Our target is the bacterial glycine cleavage system H protein.

Target sequence: MSTYPDDLLYSRDHTWARVDDTVVTIGITDFAQENLGDIISVDLYTVDSAVKQGEPFGLIESSKATVELIAPVSGDIIAVNEDLFDDVGVLECDVYDAGWMIAVAIDRVDELDDLLDPDDYEEYVDQVQGRR

Starting minibinder: SPDDVSRDDLYALAAEIRRLLDEVKRRHARRRRRRRHGSDRRDDRIMGQYIPIAEAALKVFQRRIDDGDDLESLERLGEILIRFLEAILERL

Computed backbone of the complex, before any changes:
Amino acid sequence: MSTYPDDLLYSRDHTWARVDDTVVTIGITDFAQENLGDIISVDLYTVDSAVKQGEPFGLIESSKATVELIAPVSGDIIAVNEDLFDDVGVLECDVYDAGWMIAVAIDRVDELDDLLDPDDYEEYVDQVQGRR
Amino acid sequence: SPDDVSRDDLYALAAEIRRLLDEVKRRHARRRRRRRHGSDRRDDRIMGQYIPIAEAALKVFQRRIDDGDDLESLERLGEILIRFLEAILERL
Repeated sequence: MSTYPDDLLYSRDHTWARVDDTVVTIGITDFAQENLGDIISVDLYTVDSAVKQGEPFGLIESSKATVELIAPVSGDIIAVNEDLFDDVGVLECDVYDAGWMIAVAIDRVDELDDLLDPDDYEEYVDQVQGRR
Repeated sequence: SPDDVSRDDLYALAAEIRRLLDEVKRRHARRRRRRRHGSDRRDDRIMGQYIPIAEAALKVFQRRIDDGDDLESLERLGEILIRFLEAILERL
């Protein structure tokens, strides 16, 4: 069993995606959260925005850096977790539940084939860390 | 044209989304009070995530209808939200 939730797909940019038909919920992985250090703020695109796979959907400011949040799929943002604007501490405790960031109505279903399952993502993380 | 979506059609769709979301909330609350198994508890927790997402999405849907956004785009969004909520109800 992978150390990453088994009901999710993952990108090489360290986002997770929960797919429910054409609605995809997106957040960052705990690996990304750990690498960011102390998170200061999260700024997300608005619900009127479209996103494209491989392009930003927001910005995270941390003690270490300012990092673009990269969309794992293309589509229209239909929901944004505004709780994160008032309390980024949720991301330090629960990136996969309360730490969801956006929900997207996808228009290019084939893009899901580019995402990694939990085992492939775990292998990718090991590779990035120089363990392989 | 008589086949074009109207704002009244979209408000009716928003009302149906609200009705489905309220039913999801009722079943989820009832199920939480009766939980007895680890897998049932995980499913309940996952369903609890979907409620805030659906609330946020419905709020935006209603606001965009009020703002006079593109009616055909909103019809598609409304249908997506209904399918999402119906899938959740099937699991509850």

Every structure and binding outcome here is a computed prediction, not a laboratory measurement.

We begin with I46T and V60H in the binder's second helix, where Ile46 grazes target Asp7 and Val60 rests on target Val47. Introducing them is predicted to raise binding greatly, and this variant becomes our baseline. His60 keeps the Val47 contact, Thr46 reaches target Arg18, and binder Gln49 settles against target Trp100. The helix may sit better, though we cannot credit either mutation alone.

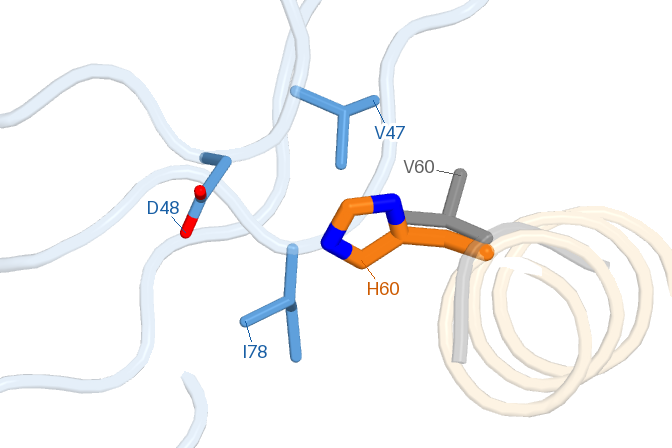
V60H, old side chain gray and new orange, with target Val47, Asp48 and Ile78 in blue. The close-ups each come from a single predicted structure, whose polar contacts are dashed; the text counts only contacts that most of the models share.

R42D and Q49L replace an arginine paired with target Asp6 and a glutamine hydrogen-bonded to target Arg18 and the backbone of Tyr96 and Asp97. Relative to the baseline, they seem to disfavor the modelled complex. Those bonds vanish, leaving Leu49 merely leaning on Asp97, and leucine's inability to hydrogen-bond probably contributes.

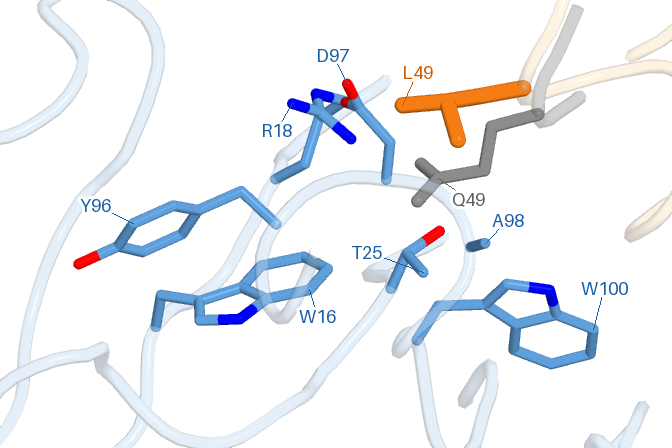
Q49L amid target Arg18, Tyr96, Asp97 and Trp100.

A56V and A57L enlarge two alanines that skim the target from Ile78 to Val80. This variant is predicted to bind far less tightly than the baseline. No reliable complex emerges, so we can only suspect that larger side chains lack room here.

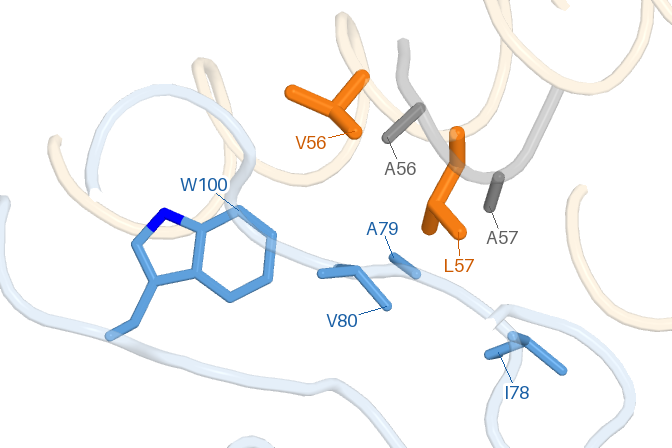
A56V and A57L with target Ile78, Ala79, Val80 and Trp100.

Now take R42K, R45I, P52V and R91Q. Binder Arg42 and Arg91 form salt bridges with target Asp6 and Asp20, while Arg45 and Pro52 brush target Asp97 and Trp100. The mutations lower predicted binding. Lys42 keeps its bridge and Ile45 and Val52 pack closer, but Gln91 only hydrogen-bonds to Asp20, and binder Tyr50 loses its bond there. Weaker pairing with that carboxylate may be the cost.

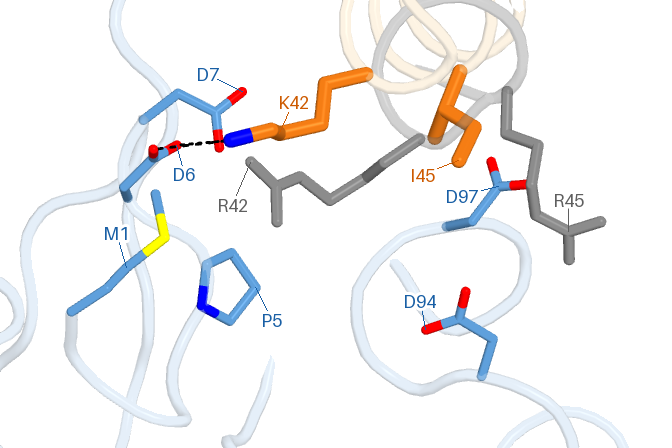
R42K and R45I near target Asp6, Asp7 and Asp97.

R42L, R45K and L77F change the arginines by target Asp6 and Asp97 and a third-helix leucine lying on target Ile78. They appear to disfavor the computed complex. Phe77 additionally reaches target Val47, but the Asp6 bridge goes and Lys45 approaches target Arg18, so poorer charge matching may outweigh the added packing.

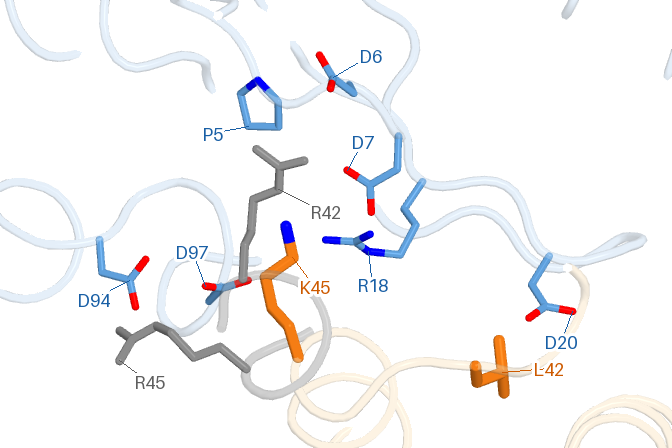
R45K and R42L near target Asp6, Arg18 and Asp97.

With P52I and R64K, we alter the proline beside target Trp100 and an arginine bridging to target Asp48. This variant is expected to bind less tightly. Ile52 packs against Trp100 and Lys64 keeps the bridge, so the contacts do not explain the loss.

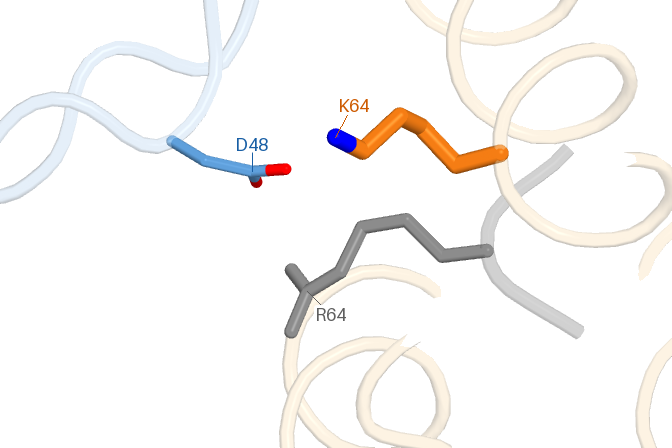
R64K beside target Asp48.

Next come Y50Q and E79L. Binder Tyr50 lies against target Arg18 and Asp20, hydrogen-bonding to the latter, while Glu79 has no lasting partner. Introducing both raises predicted binding, giving a new baseline. Gln50 keeps the hydrogen bond, Leu79 stays off the target, and binder His60 gains a bond to target Asp48. Perhaps a slimmer polar side chain suits the charged patch around Asp20.

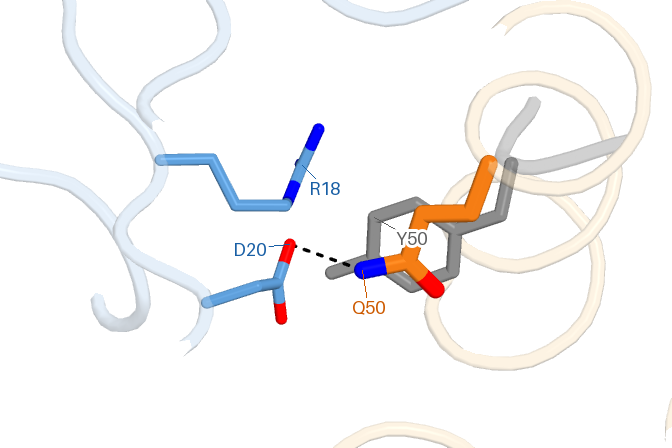
Y50Q with target Arg18 and Asp20.

R45K and R91F replace one arginine resting on target Asp97 and another paired with target Asp20. They seem to disfavor the modelled complex strongly. Lys45 still touches Asp97, but Phe91 contacts nothing steadily and binder His60 leaves target Asp48. Losing the Asp20 salt bridge is again a plausible cause.

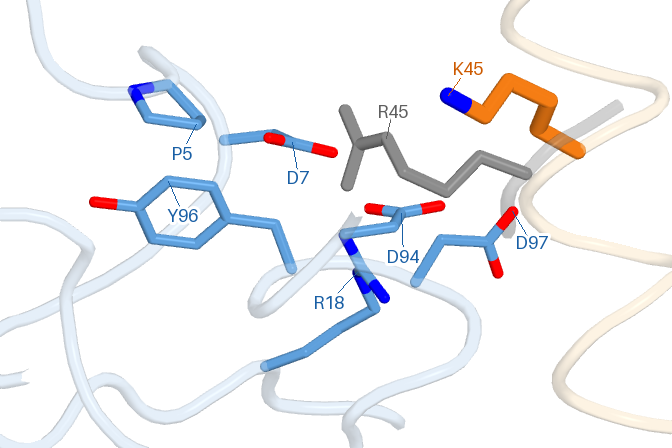
R45K near target Arg18, Tyr96 and Asp97.

Consider Q49F and A57M, at the glutamine bonded to target Arg18, Tyr96 and Asp97 and the alanine grazing target Ile78. This variant is predicted to bind far less tightly. Phe49 packs widely, including against target Trp16 and Trp100, and Met57 meets target Ala79. Extra surface apparently cannot replace the hydrogen bonds, and methionine may crowd the helix.

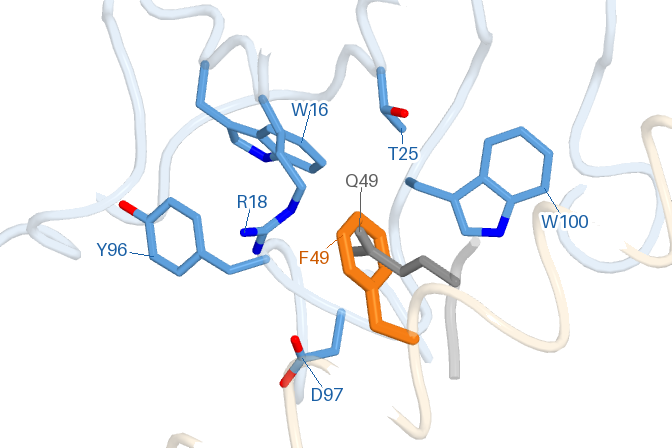
Q49F amid target Trp16, Arg18, Asp97 and Trp100.

R42I and I80L change the partner of target Asp6 and an isoleucine seated on target Ala105. Introducing them is expected to lower binding. Ile42 has no steady contact, Leu80 only brushes its neighbors, and binder His60 again leaves target Asp48. Leucine's different branching may fit this spot less snugly.

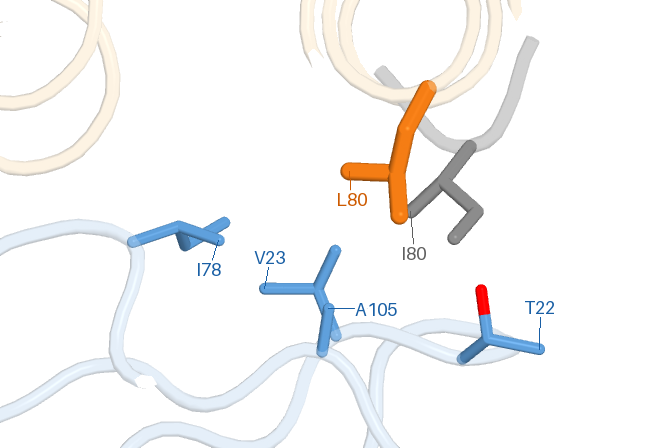
I80L with target Thr22, Val23, Ile78 and Ala105.

R42A, R83P and F84W replace arginines paired with target Asp6 and Asp21 and a ring lying on target Asp20 and Val23. Predicted complex formation seems about unaffected, and we keep the baseline. Both bridges go, but Trp84 hydrogen-bonds to Asp20 and the binder shifts into new contacts, which may compensate.

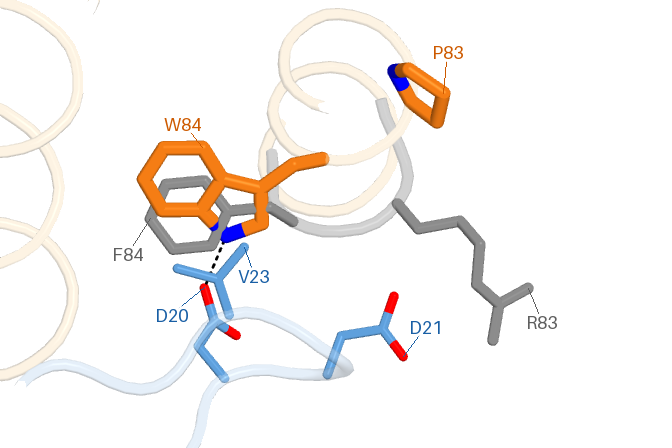
F84W and R83P with target Asp20, Asp21 and Val23.

R45S and F84Y alter the arginine on target Asp97 and that same ring. This variant is computed to bind about as tightly as the baseline, which stands. Ser45 hydrogen-bonds to Asp97 and Tyr84 packs as phenylalanine does, so each likely covers its predecessor's role.

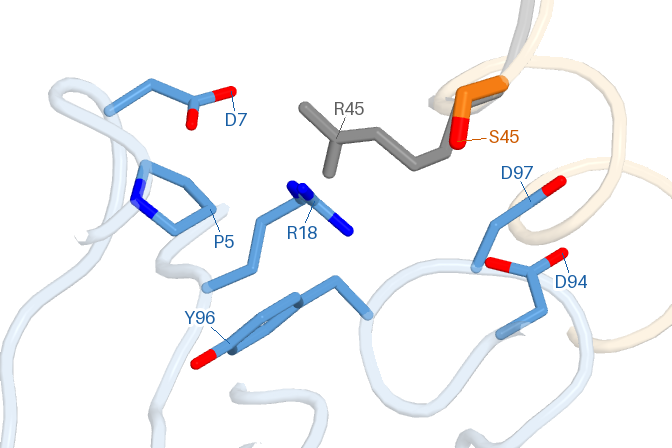
R45S near target Arg18, Tyr96 and Asp97.

Now F84Y comes with R18Q and T46V. Binder Phe84 covers target Asp20 and Val23, the binder's own Arg18 has no partner, and Thr46 skims target Asp7 and Arg18. Together they raise predicted binding, and we carry all three forward. Tyr84 keeps the ring's contacts, while Gln18 and Val46 make no steady ones, leaving the gain unexplained.

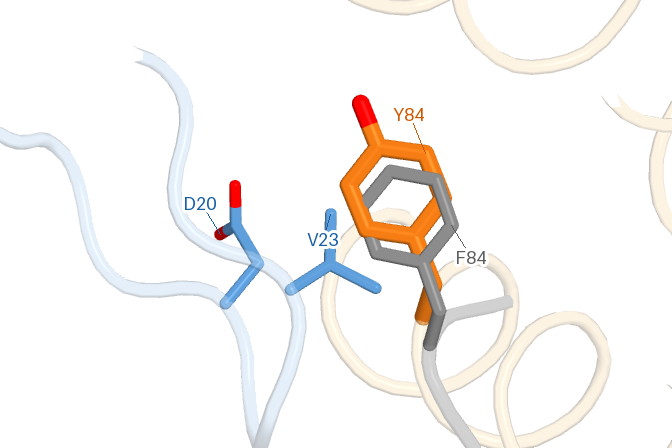
F84Y against target Asp20 and Val23.

Turn to R41F, I53T and R83V. Binder Arg41 sits free in a loop, Ile53 nestles among target Thr25, Trp100 and Ala103, and Arg83 pairs with target Asp21. The mutations seem to disfavor the modelled complex. Phe41 stays free, and Thr53 and Val83 hardly reach the target. Threonine may be too polar for this largely hydrophobic patch.

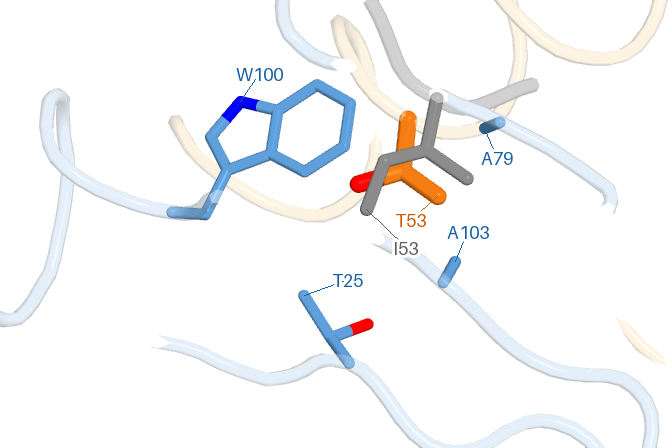
I53T with target Thr25, Trp100 and Ala103.

P52D comes alone, at a proline currently without steady target contact. This variant is predicted to bind more tightly and becomes the baseline. Asp52 has no steady contact either, but binder Arg42 now engages target Pro5 and Asp7. The effect may be indirect, through helix shape, although earlier variants with valine or isoleucine here, among other mutations, fare worse.

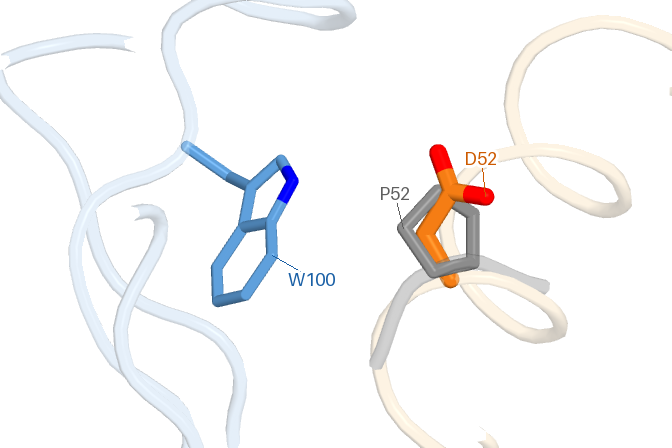
P52D beside target Trp100.

R45N and I53K replace an arginine now bridged to target Asp97 and the isoleucine on the Trp100 patch. Introducing them is expected to lower binding sharply. No dependable complex is found, plausibly because burying lysine's charge in that patch is costly.

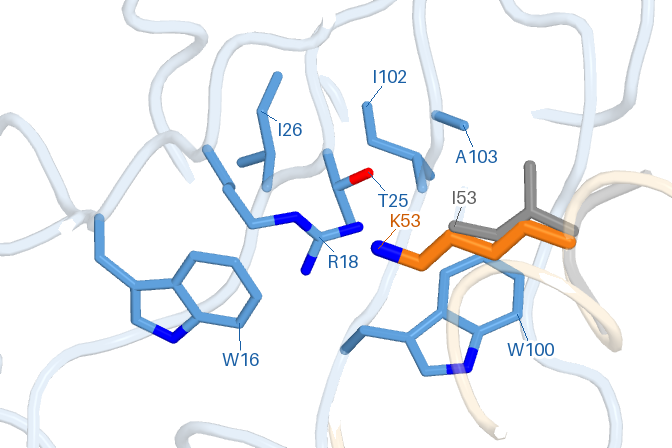
I53K, laid onto the baseline's pose, with target Thr25, Trp100 and Ala103.

Take D3G, I53V, S73K and L77V. Binder Asp3 and Ser73 lack partners, Ile53 occupies the target's Trp100 patch, and Leu77 rests on target Ile78. The mutations seem to favor the computed complex, and we keep them. Val53 and Val77 still touch Trp100 and Ile78, binder Ala56 reaches Trp100, and Lys73 pairs with target Asp76. The new salt bridge and smaller side chains may both help.

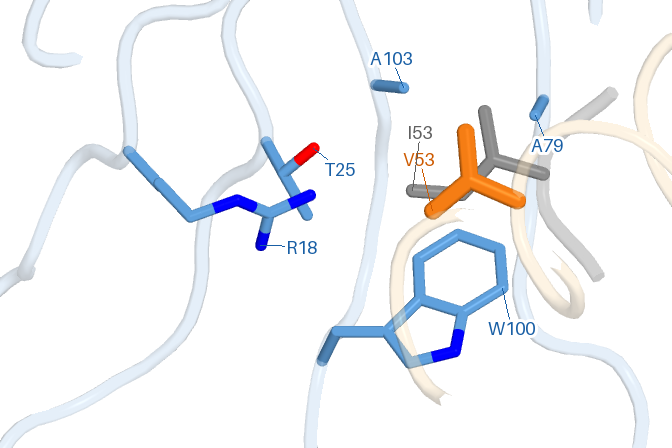
I53V with target Thr25, Trp100 and Ala103.

That variant is our best overall, predicted to bind far better than the start: SPGDVSRDDLYALAAEIQRLLDEVKRRHARRRRRRRHGSDRRDDRVMGQQIDVAEAALKHFQRRIDDGDDLEKLERVGLILIRYLEAILERL

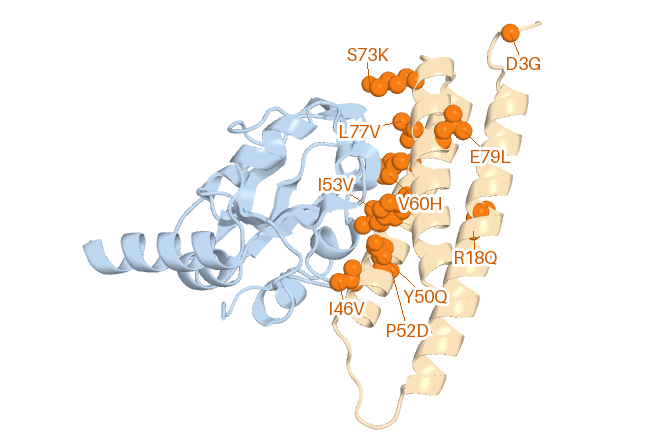
The final complex, target pale blue and binder pale orange, with changed side chains as orange spheres.

So what does this target want? At the center, the predictions favor binder Gln49 hydrogen-bonding to target Arg18 and the Tyr96 and Asp97 backbone, a compact hydrophobic residue at 53 against target Trp100, aspartate at 52, and small residues at 56 and 57. Further packing comes from binder His60 on target Val47, an aliphatic residue at 77 on target Ile78, and an aromatic ring at 84 on target Val23.

Around these, they favor partners for the target's acids: binder Arg42 and Arg45 toward Asp7 and Asp97, Gln50 toward Asp20, Lys59 toward Glu82, Arg64 toward Asp48, Lys73 toward Asp76, and Arg83 toward Asp21. Some of these bridges look replaceable, while binder Arg91 seems worth keeping despite showing no contact in the final complex.

Although the evidence comes from combined mutations, the predictions argue against a hydrophobic residue at binder position 49, a polar or charged one at 53, and bulk at 56 and 57.